Designing a minibinder against a Sphingomonadaceae acetyltransferase

The target, ribosomal-protein-S18p-alanine acetyltransferase: MPFEALWRWGLRSREWALGANRSPDLSRDADHRAGRASARSEGARHEAARMSAVTLSDAGAAQLPSVMAIMAESFDPAFGEAWSEAQCRGILIMPGVWMTLGTLDGSAVGFTIARAIADEAELLLLGVRAGAQRRGVGTALLQHFCDAARTRGARRAHLEMRNGNSAAPMYSAAGFEQIGRRPNYYRGLDGQSFDALTLSRIVA

The starting binder, 71 residues long: MTPEERRRLRRKLAALEAWYRALVRHAERLDARAQRSSGPERREAERELRFILRLIRDIEHRIKEVEGELE

The predicted pose of the binder on its target:
Amino acid sequence: MPFEALWRWGLRSREWALGANRSPDLSRDADHRAGRASARSEGARHEAARMSAVTLSDAGAAQLPSVMAIMAESFDPAFGEAWSEAQCRGILIMPGVWMTLGTLDGSAVGFTIARAIADEAELLLLGVRAGAQRRGVGTALLQHFCDAARTRGARRAHLEMRNGNSAAPMYSAAGFEQIGRRPNYYRGLDGQSFDALTLSRIVA
Amino acid sequence: MTPEERRRLRRKLAALEAWYRALVRHAERLDARAQRSSGPERREAERELRFILRLIRDIEHRIKEVEGELE
């Protein structure tokens, strides 16, 4: 019985058409800290020049071997942020999900997984192969995500990242601002925990 | 609230509920796999189930926020 499984998972029993019992953590919306002001134009020009060499394409399950190879190089395993192939496959079948592959010099070097729900989009993952970092691939992928989100009818885009994630300057330069924080959200391999930051921007 | 804004929020709620239903169906498949498996296969299904349950909790949170705006 479907709703019996909900009880095993700690979810209150509800018809699937209505909201289930809510997690008490609404605080991620309440504690906003302003990010940096708009990014410097010189950095944007350098990233734009490198972006002209990166090819971005829609990707599906057939491209998961390439995505998983990038995943293995993109995330420090100490933080447990990488997704398994099974997790990727499970998300790709959800409504409004899309995946993008970035290619540089004939090689797959980066990807995003994103979703759109009504007028909001979320960047679920952005990964860039270690050997291709700081060559504008992440910025090109992020810009493509924002453009795709807008085309899909989103007014606002958001993402969550670990506090201390080195990509924070890239997101700030793209106009994302912190709007929330969830304490002890991420678990590392040694059991350390880290806060999650919620960043947001207008894309419409 | 204008009628247009109310319609927009209702469309958002419907989209979130569609996501919720899809995630719950996937969680049910993972739970069933875990129940019929043992050893490494069971542990993998349980790991994937925890991942999906986190997403379900986030969607529930957003549904509640939209329902509050509609009041």

The site combines a largely nonpolar patch (target W83, I91, M94, P95, V97 and I117) with polar neighbors, including S84, Q87, R115, D119 and E120. From the binder's first helix, W19 lies across target M94, P95, V97, R115 and I117, while R8 and K12 form salt bridges with target D119 and E120. From its second helix, F51 meets target W83, Q87 and I91.

None of these binders has been made or assayed, so every structure and binding effect is a prediction. Each round applies substitutions to the reference, the best design so far, and only an improvement is carried forward. The modelled pose moves in every round, so contacts can also change far from a substitution.

Round 1. With L23Y and K64R, this binder is predicted to grip the target far worse. Binder Y23 touches target M94 as the leucine does, and position 64 has no lasting contact in either form. Nearby, binder W19 trades target M94 and V97 for G96 and A116, and binder H26 leaves target G90. The larger tyrosine may be displacing its neighbors, although this round cannot separate the two substitutions.

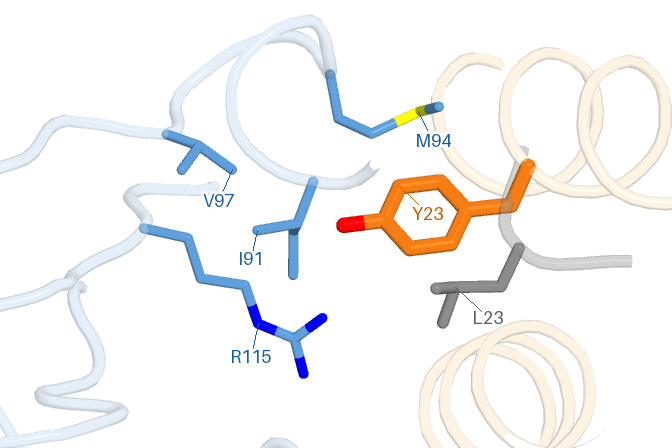
L23Y near target I91, M94, V97 and R115, with the old side chain gray, the new one orange and target residues blue. Here and below, any dashes link polar atoms that lie close in one sampled model; only those that persist from model to model count as bonds in the text.

Round 2. I59F probably improves binding, according to the prediction. The binder's isoleucine only grazes target R115 and I117, whereas phenylalanine rests against both. Its longer, flat side chain plausibly fills a gap, offering a nonpolar face to the isoleucine and a ring for the arginine to lie along. Binder E28 leaves target W9 and binder L55 leaves target I91, but the design still comes out ahead and becomes the reference.

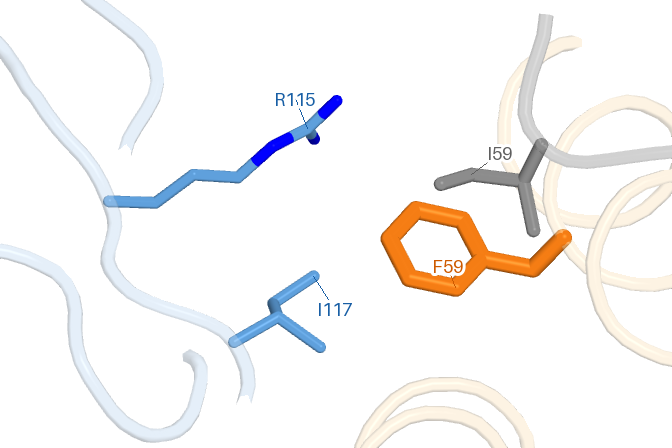
I59F beside target R115 and I117.

Round 3. Our model suggests that E46L and F51Y greatly hinder recognition of the target. Binder position 46 stays out of the interface. Binder F51 sits against target D29, Q87 and I91, but Y51 merely brushes W83 and I91, and binder R54 loses its salt bridge to target D29. The added hydroxyl may be hard to accommodate here, though E46L could contribute too.

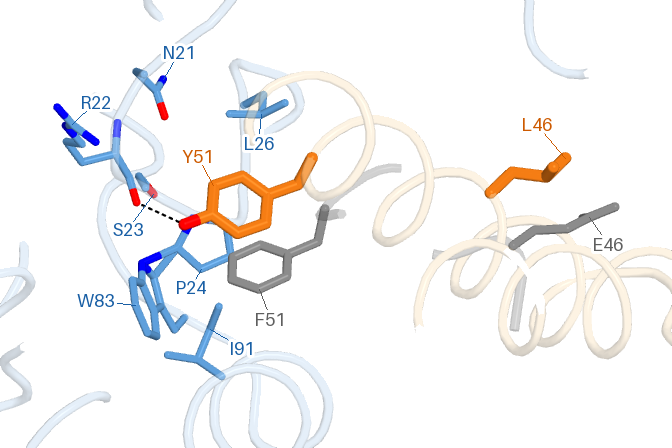
F51Y and E46L, with target residues including P24, L26, W83 and I91.

Round 4. With E28D, the binder is expected to grip about as well as the reference. Binder E28 has no stable partner, while the shorter aspartate touches target W9 and pairs with target R12. An exposed salt bridge must compete with water, which may be why this one brings no advantage.

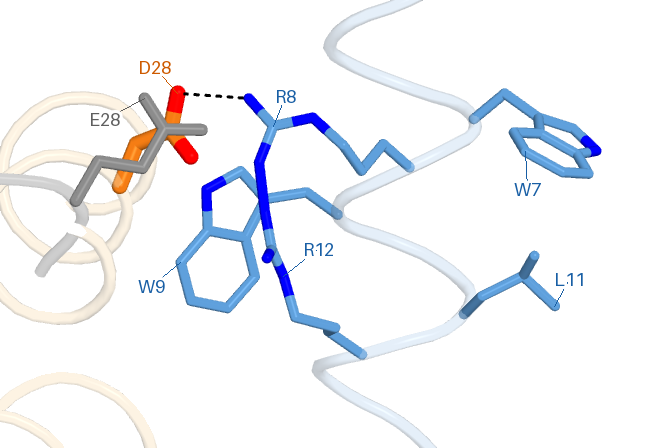
E28D near target W7, R8, W9, L11 and R12.

Round 5. R42P probably makes no difference to predicted binding. Neither residue holds on to the target, and the link from binder R54 to target D29 disappears without evident cost. Position 42 lies near the start of the binder's second helix, where proline is usually easier to accept than in the middle.

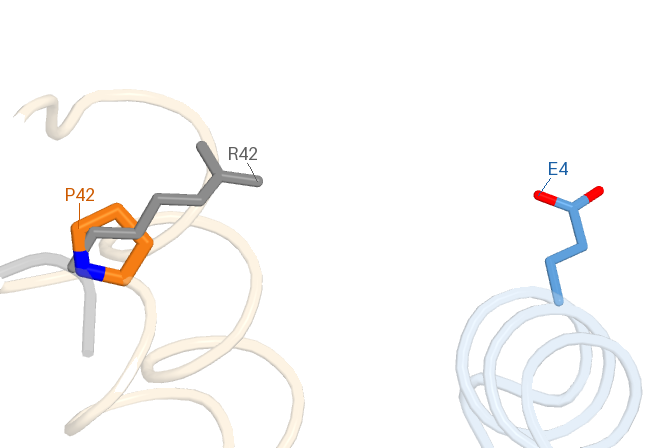
R42P, with target E4.

Round 6. Our model suggests that K64R alone leaves recognition essentially unchanged. It preserves the positive charge at a binder position that does not engage the target. This points to L23Y as the likelier cause of the loss in round 1, although the reference has since acquired F59.

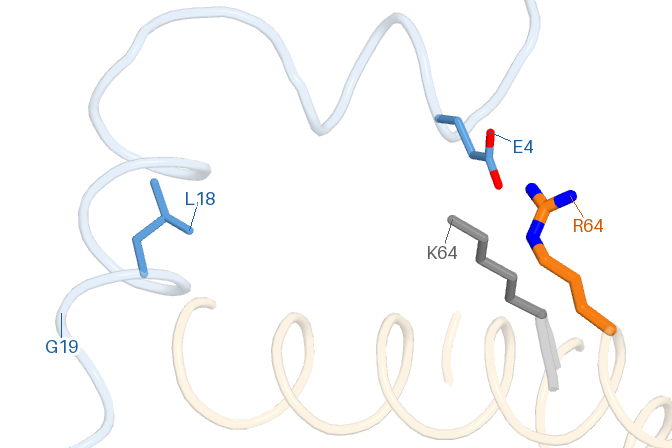
K64R, with target E4, L18 and G19.

Round 7. With L23P and E48Q, the modelled grip is far worse. Binder P23 still touches target M94, but a mid-helix proline removes a backbone hydrogen bond and can bend the helix; binder W19 and H26 lose target V97 and G90, respectively. Binder E48 hydrogen-bonds to target S84 and the backbone of Q87, whereas Q48 only touches A86. Either substitution could be responsible, and new salt bridges to target D119 and E120 do not compensate.

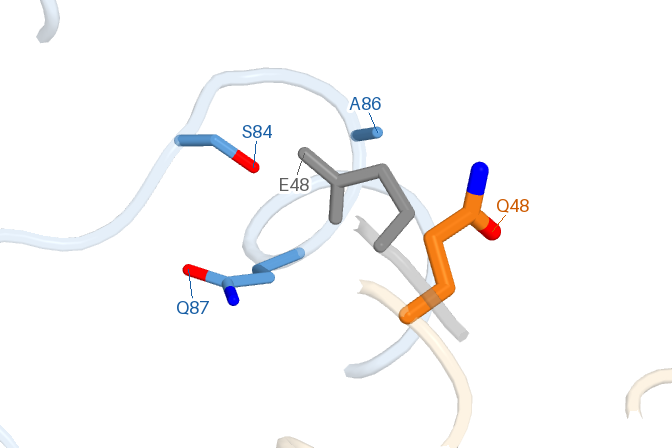
E48Q beside target S84, A86 and Q87.

Round 8. E46Q and E48Y probably impair binding, as modelled. Binder position 46 again finds no partner. Binder Y48 rests against target A86 and Q87 and hydrogen-bonds to the backbone of A86 and G90, but gives up the glutamate's bond to S84. Binder H26 also leaves target I93. Target S84 lies at the start of a helix, an environment that often suits a negative charge, so losing the carboxylate may matter.

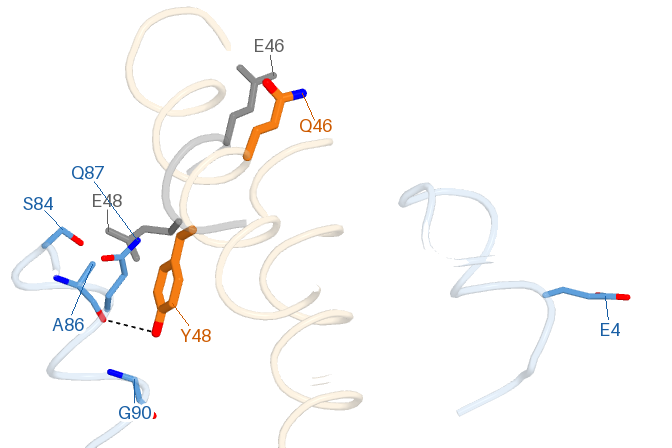
E48Y and E46Q, with target E4, S84, A86, Q87 and G90.

Round 9. Our model suggests that E28N and F59L severely hinder recognition. Binder N28 just skims target F3. Binder L59 loses the phenylalanine's contact with target R115 and hardly reaches I117, much like the original isoleucine. Together with round 2, this suggests that position 59 needs the reach of a ring, though E28N is never tested alone.

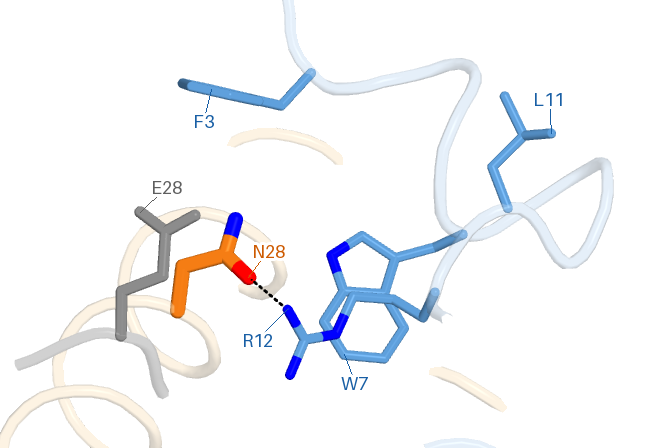
E28N near target F3, W7, L11 and R12.

Round 10. With V24Q, the predicted grip is about the same. The binder's valine has no regular partner, and the longer glutamine reaches target F3. The bridge between binder R54 and target D29 lapses, as it can without penalty, so the added contact seems to be worth little.

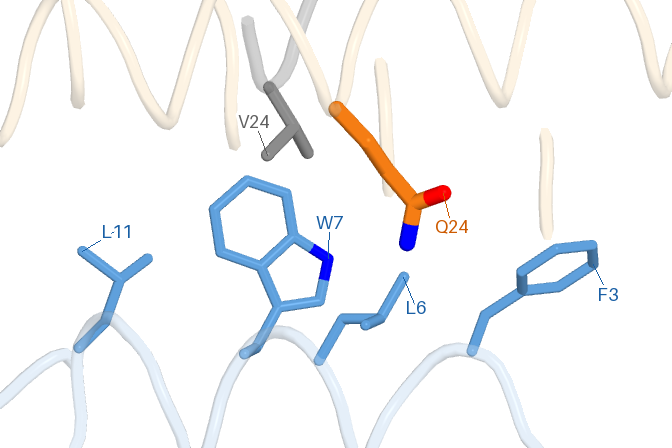
V24Q near target F3, L6, W7 and L11.

Round 11. R50A and H61E probably have no real effect on computed binding. Binder position 50 is clear of the target before and after, and binder E61 makes only glancing contact with target R22 and S27, where histidine makes none. Both positions appear peripheral enough to accept a change of charge.

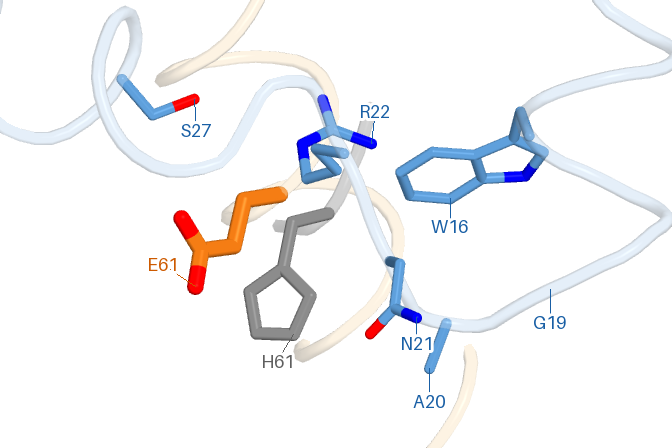
H61E, with target residues including N21, R22 and S27.

Round 12. Our model suggests that Q35E does not appreciably affect recognition. The substitution adds a negative charge to the binder's first helix with little change in shape, and neither side chain settles against the target.

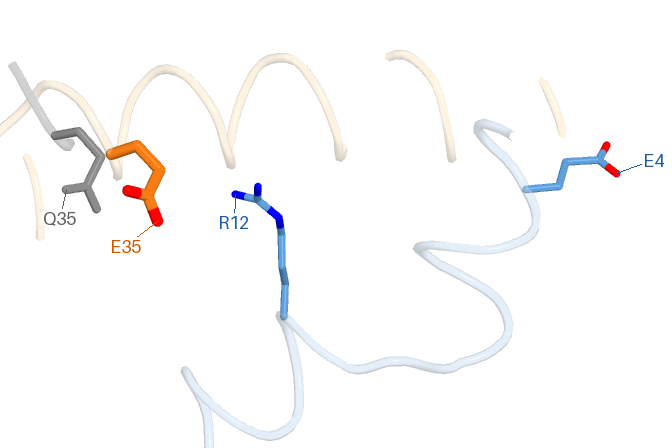
Q35E, with target E4 and R12.

Round 13. With L49F, the binder is predicted to hold the target about as well as before. Unlike the leucine in the reference, binder F49 lies against target F3 and W7. Target R33 also gains a salt bridge with binder D58 but comes near the like charge of binder R62. The contacts do not explain why the added aromatic packing yields no gain.

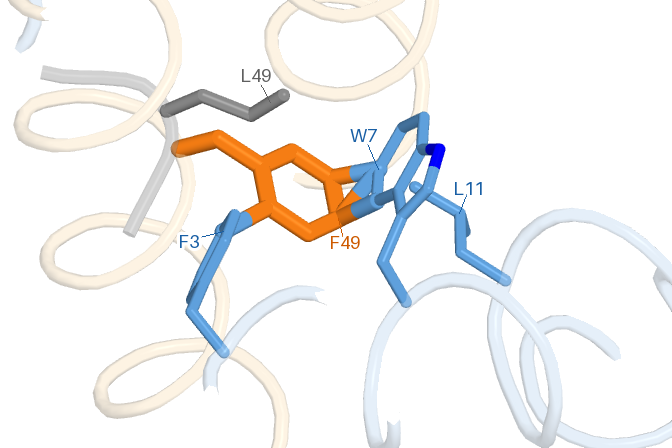
L49F near target F3, W7 and L11.

Round 14. H26F and E48D probably improve binding in the model. Binder F26 keeps the histidine's contacts with target G90 and M94, drops I93, and presents a less polar ring to this nonpolar surface. Binder D48 retains the negative charge and the hydrogen bond to target S84; it leaves A86, and now rests against Q87 and hydrogen-bonds to it, where glutamate bonds to its backbone. Binder W19 also gains target I91. Both changes make chemical sense, but neither can be credited separately. Both join I59F in the new reference.

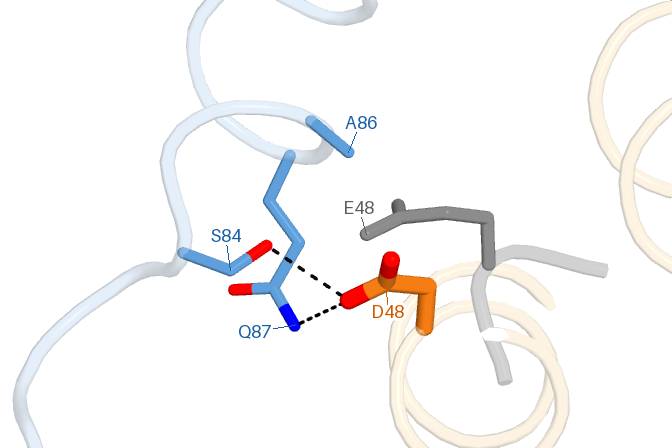
E48D beside target S84, A86 and Q87.

Round 15. Our model suggests that F51I strongly hinders recognition. The binder's phenylalanine spans target W83, Q87 and I91, while isoleucine reaches only Q87. Binder D48 also loses its hold on target Q87, and binder W19 leaves target I91, although binder F26 picks it up. Since this is a single substitution, it is good evidence that the ring matters, perhaps by filling the space and steadying its neighbors.

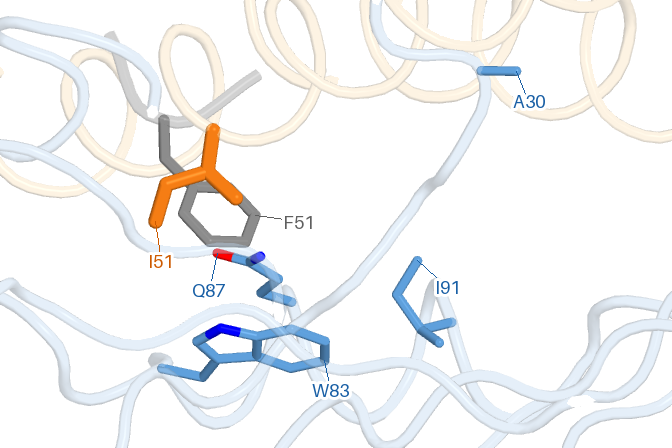
F51I among target A30, W83, Q87 and I91.

Round 16. With E60Q and H61E, the expected grip is little changed. Neither original binder residue engages the target; Q60 lightly touches target L11 and E61 remains free. As in round 11, this stretch seems tolerant of polar exchanges.

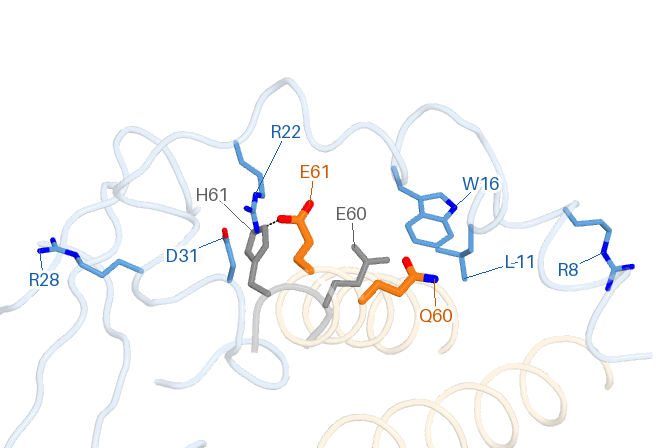
E60Q and H61E, with target residues including L11, W16 and R22.

Round 17. F51L and R62S probably impair binding severely, by the prediction. Binder L51 keeps only target Q87, and binder D48 loses its hydrogen bond to that residue, echoing round 15. Binder S62 gives up the arginine's salt bridge with target E122, along with its unfavorable closeness to target R115. Losing the ring could account for the result, but the share of R62S is unknown.

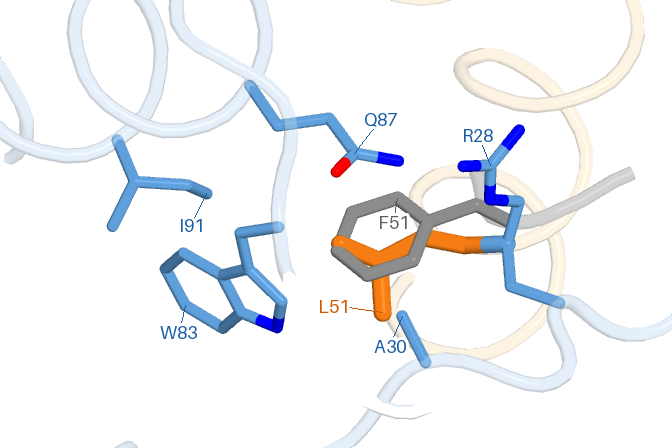
F51L near target R28, A30, W83, Q87 and I91.

Round 18. Our model suggests that L16Y makes little difference to recognition. Leucine and tyrosine at this binder position both lean against target I117. There is apparently room for the larger side chain, but it finds no additional partner.

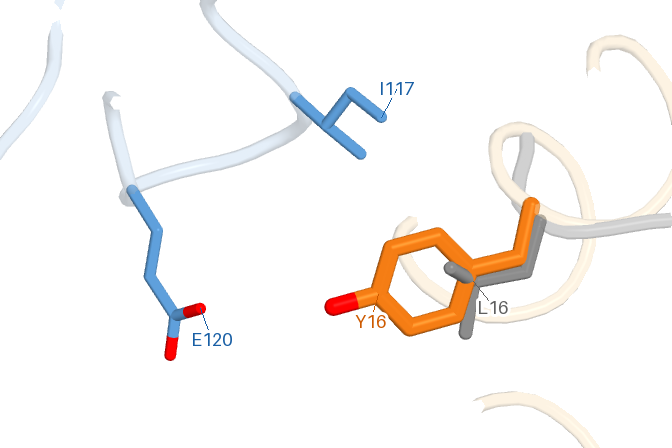
L16Y beside target I117 and E120.

The best design is the reference from round 14, carrying H26F, E48D and I59F. It is predicted to bind far better than the starting binder, and its interface is modelled with confidence.

Its sequence: MTPEERRRLRRKLAALEAWYRALVRFAERLDARAQRSSGPERREAERDLRFILRLIRDFEHRIKEVEGELE

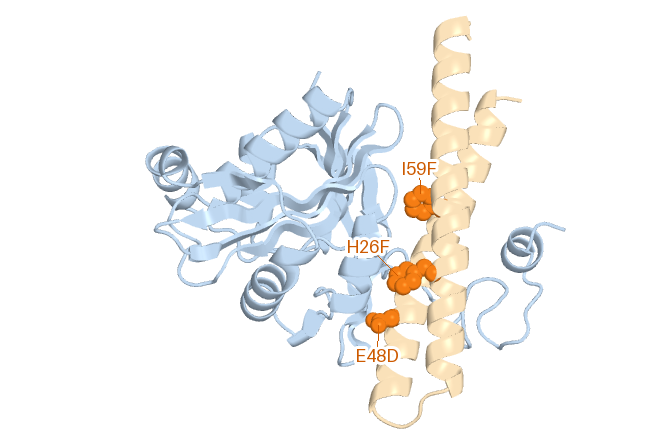
The final complex, with the target pale blue, the binder pale orange and side chains that differ from the start as orange spheres.

The predictions favor a binder that covers this target's nonpolar patch with aromatic rings. The firmest evidence is for phenylalanine at binder position 51, against target W83, Q87 and I91, and at 59, against target R115 and I117. Binder W19 spans the middle of the patch and hydrogen-bonds to the backbone of target P95, though it is never varied. Beside it, the favored design places L23 against target M94 and F26 against G90 and M94, with leucine or tyrosine at 16 against I117.

Around the edge, the predictions favor an acidic residue at binder position 48, facing target S84 and Q87, with aspartate supported only in combination with F26. Binder R8, K12 and R62 meet target D119, E120 and E122, but their individual value is untested. The models argue against smaller aliphatic residues at 51 and 59 and, less directly, against tyrosine at 51, tyrosine or proline at 23, and an uncharged residue at 48. Extra contacts with the target's N-terminal residues, such as F3, W7 and R12, bring no predicted gain.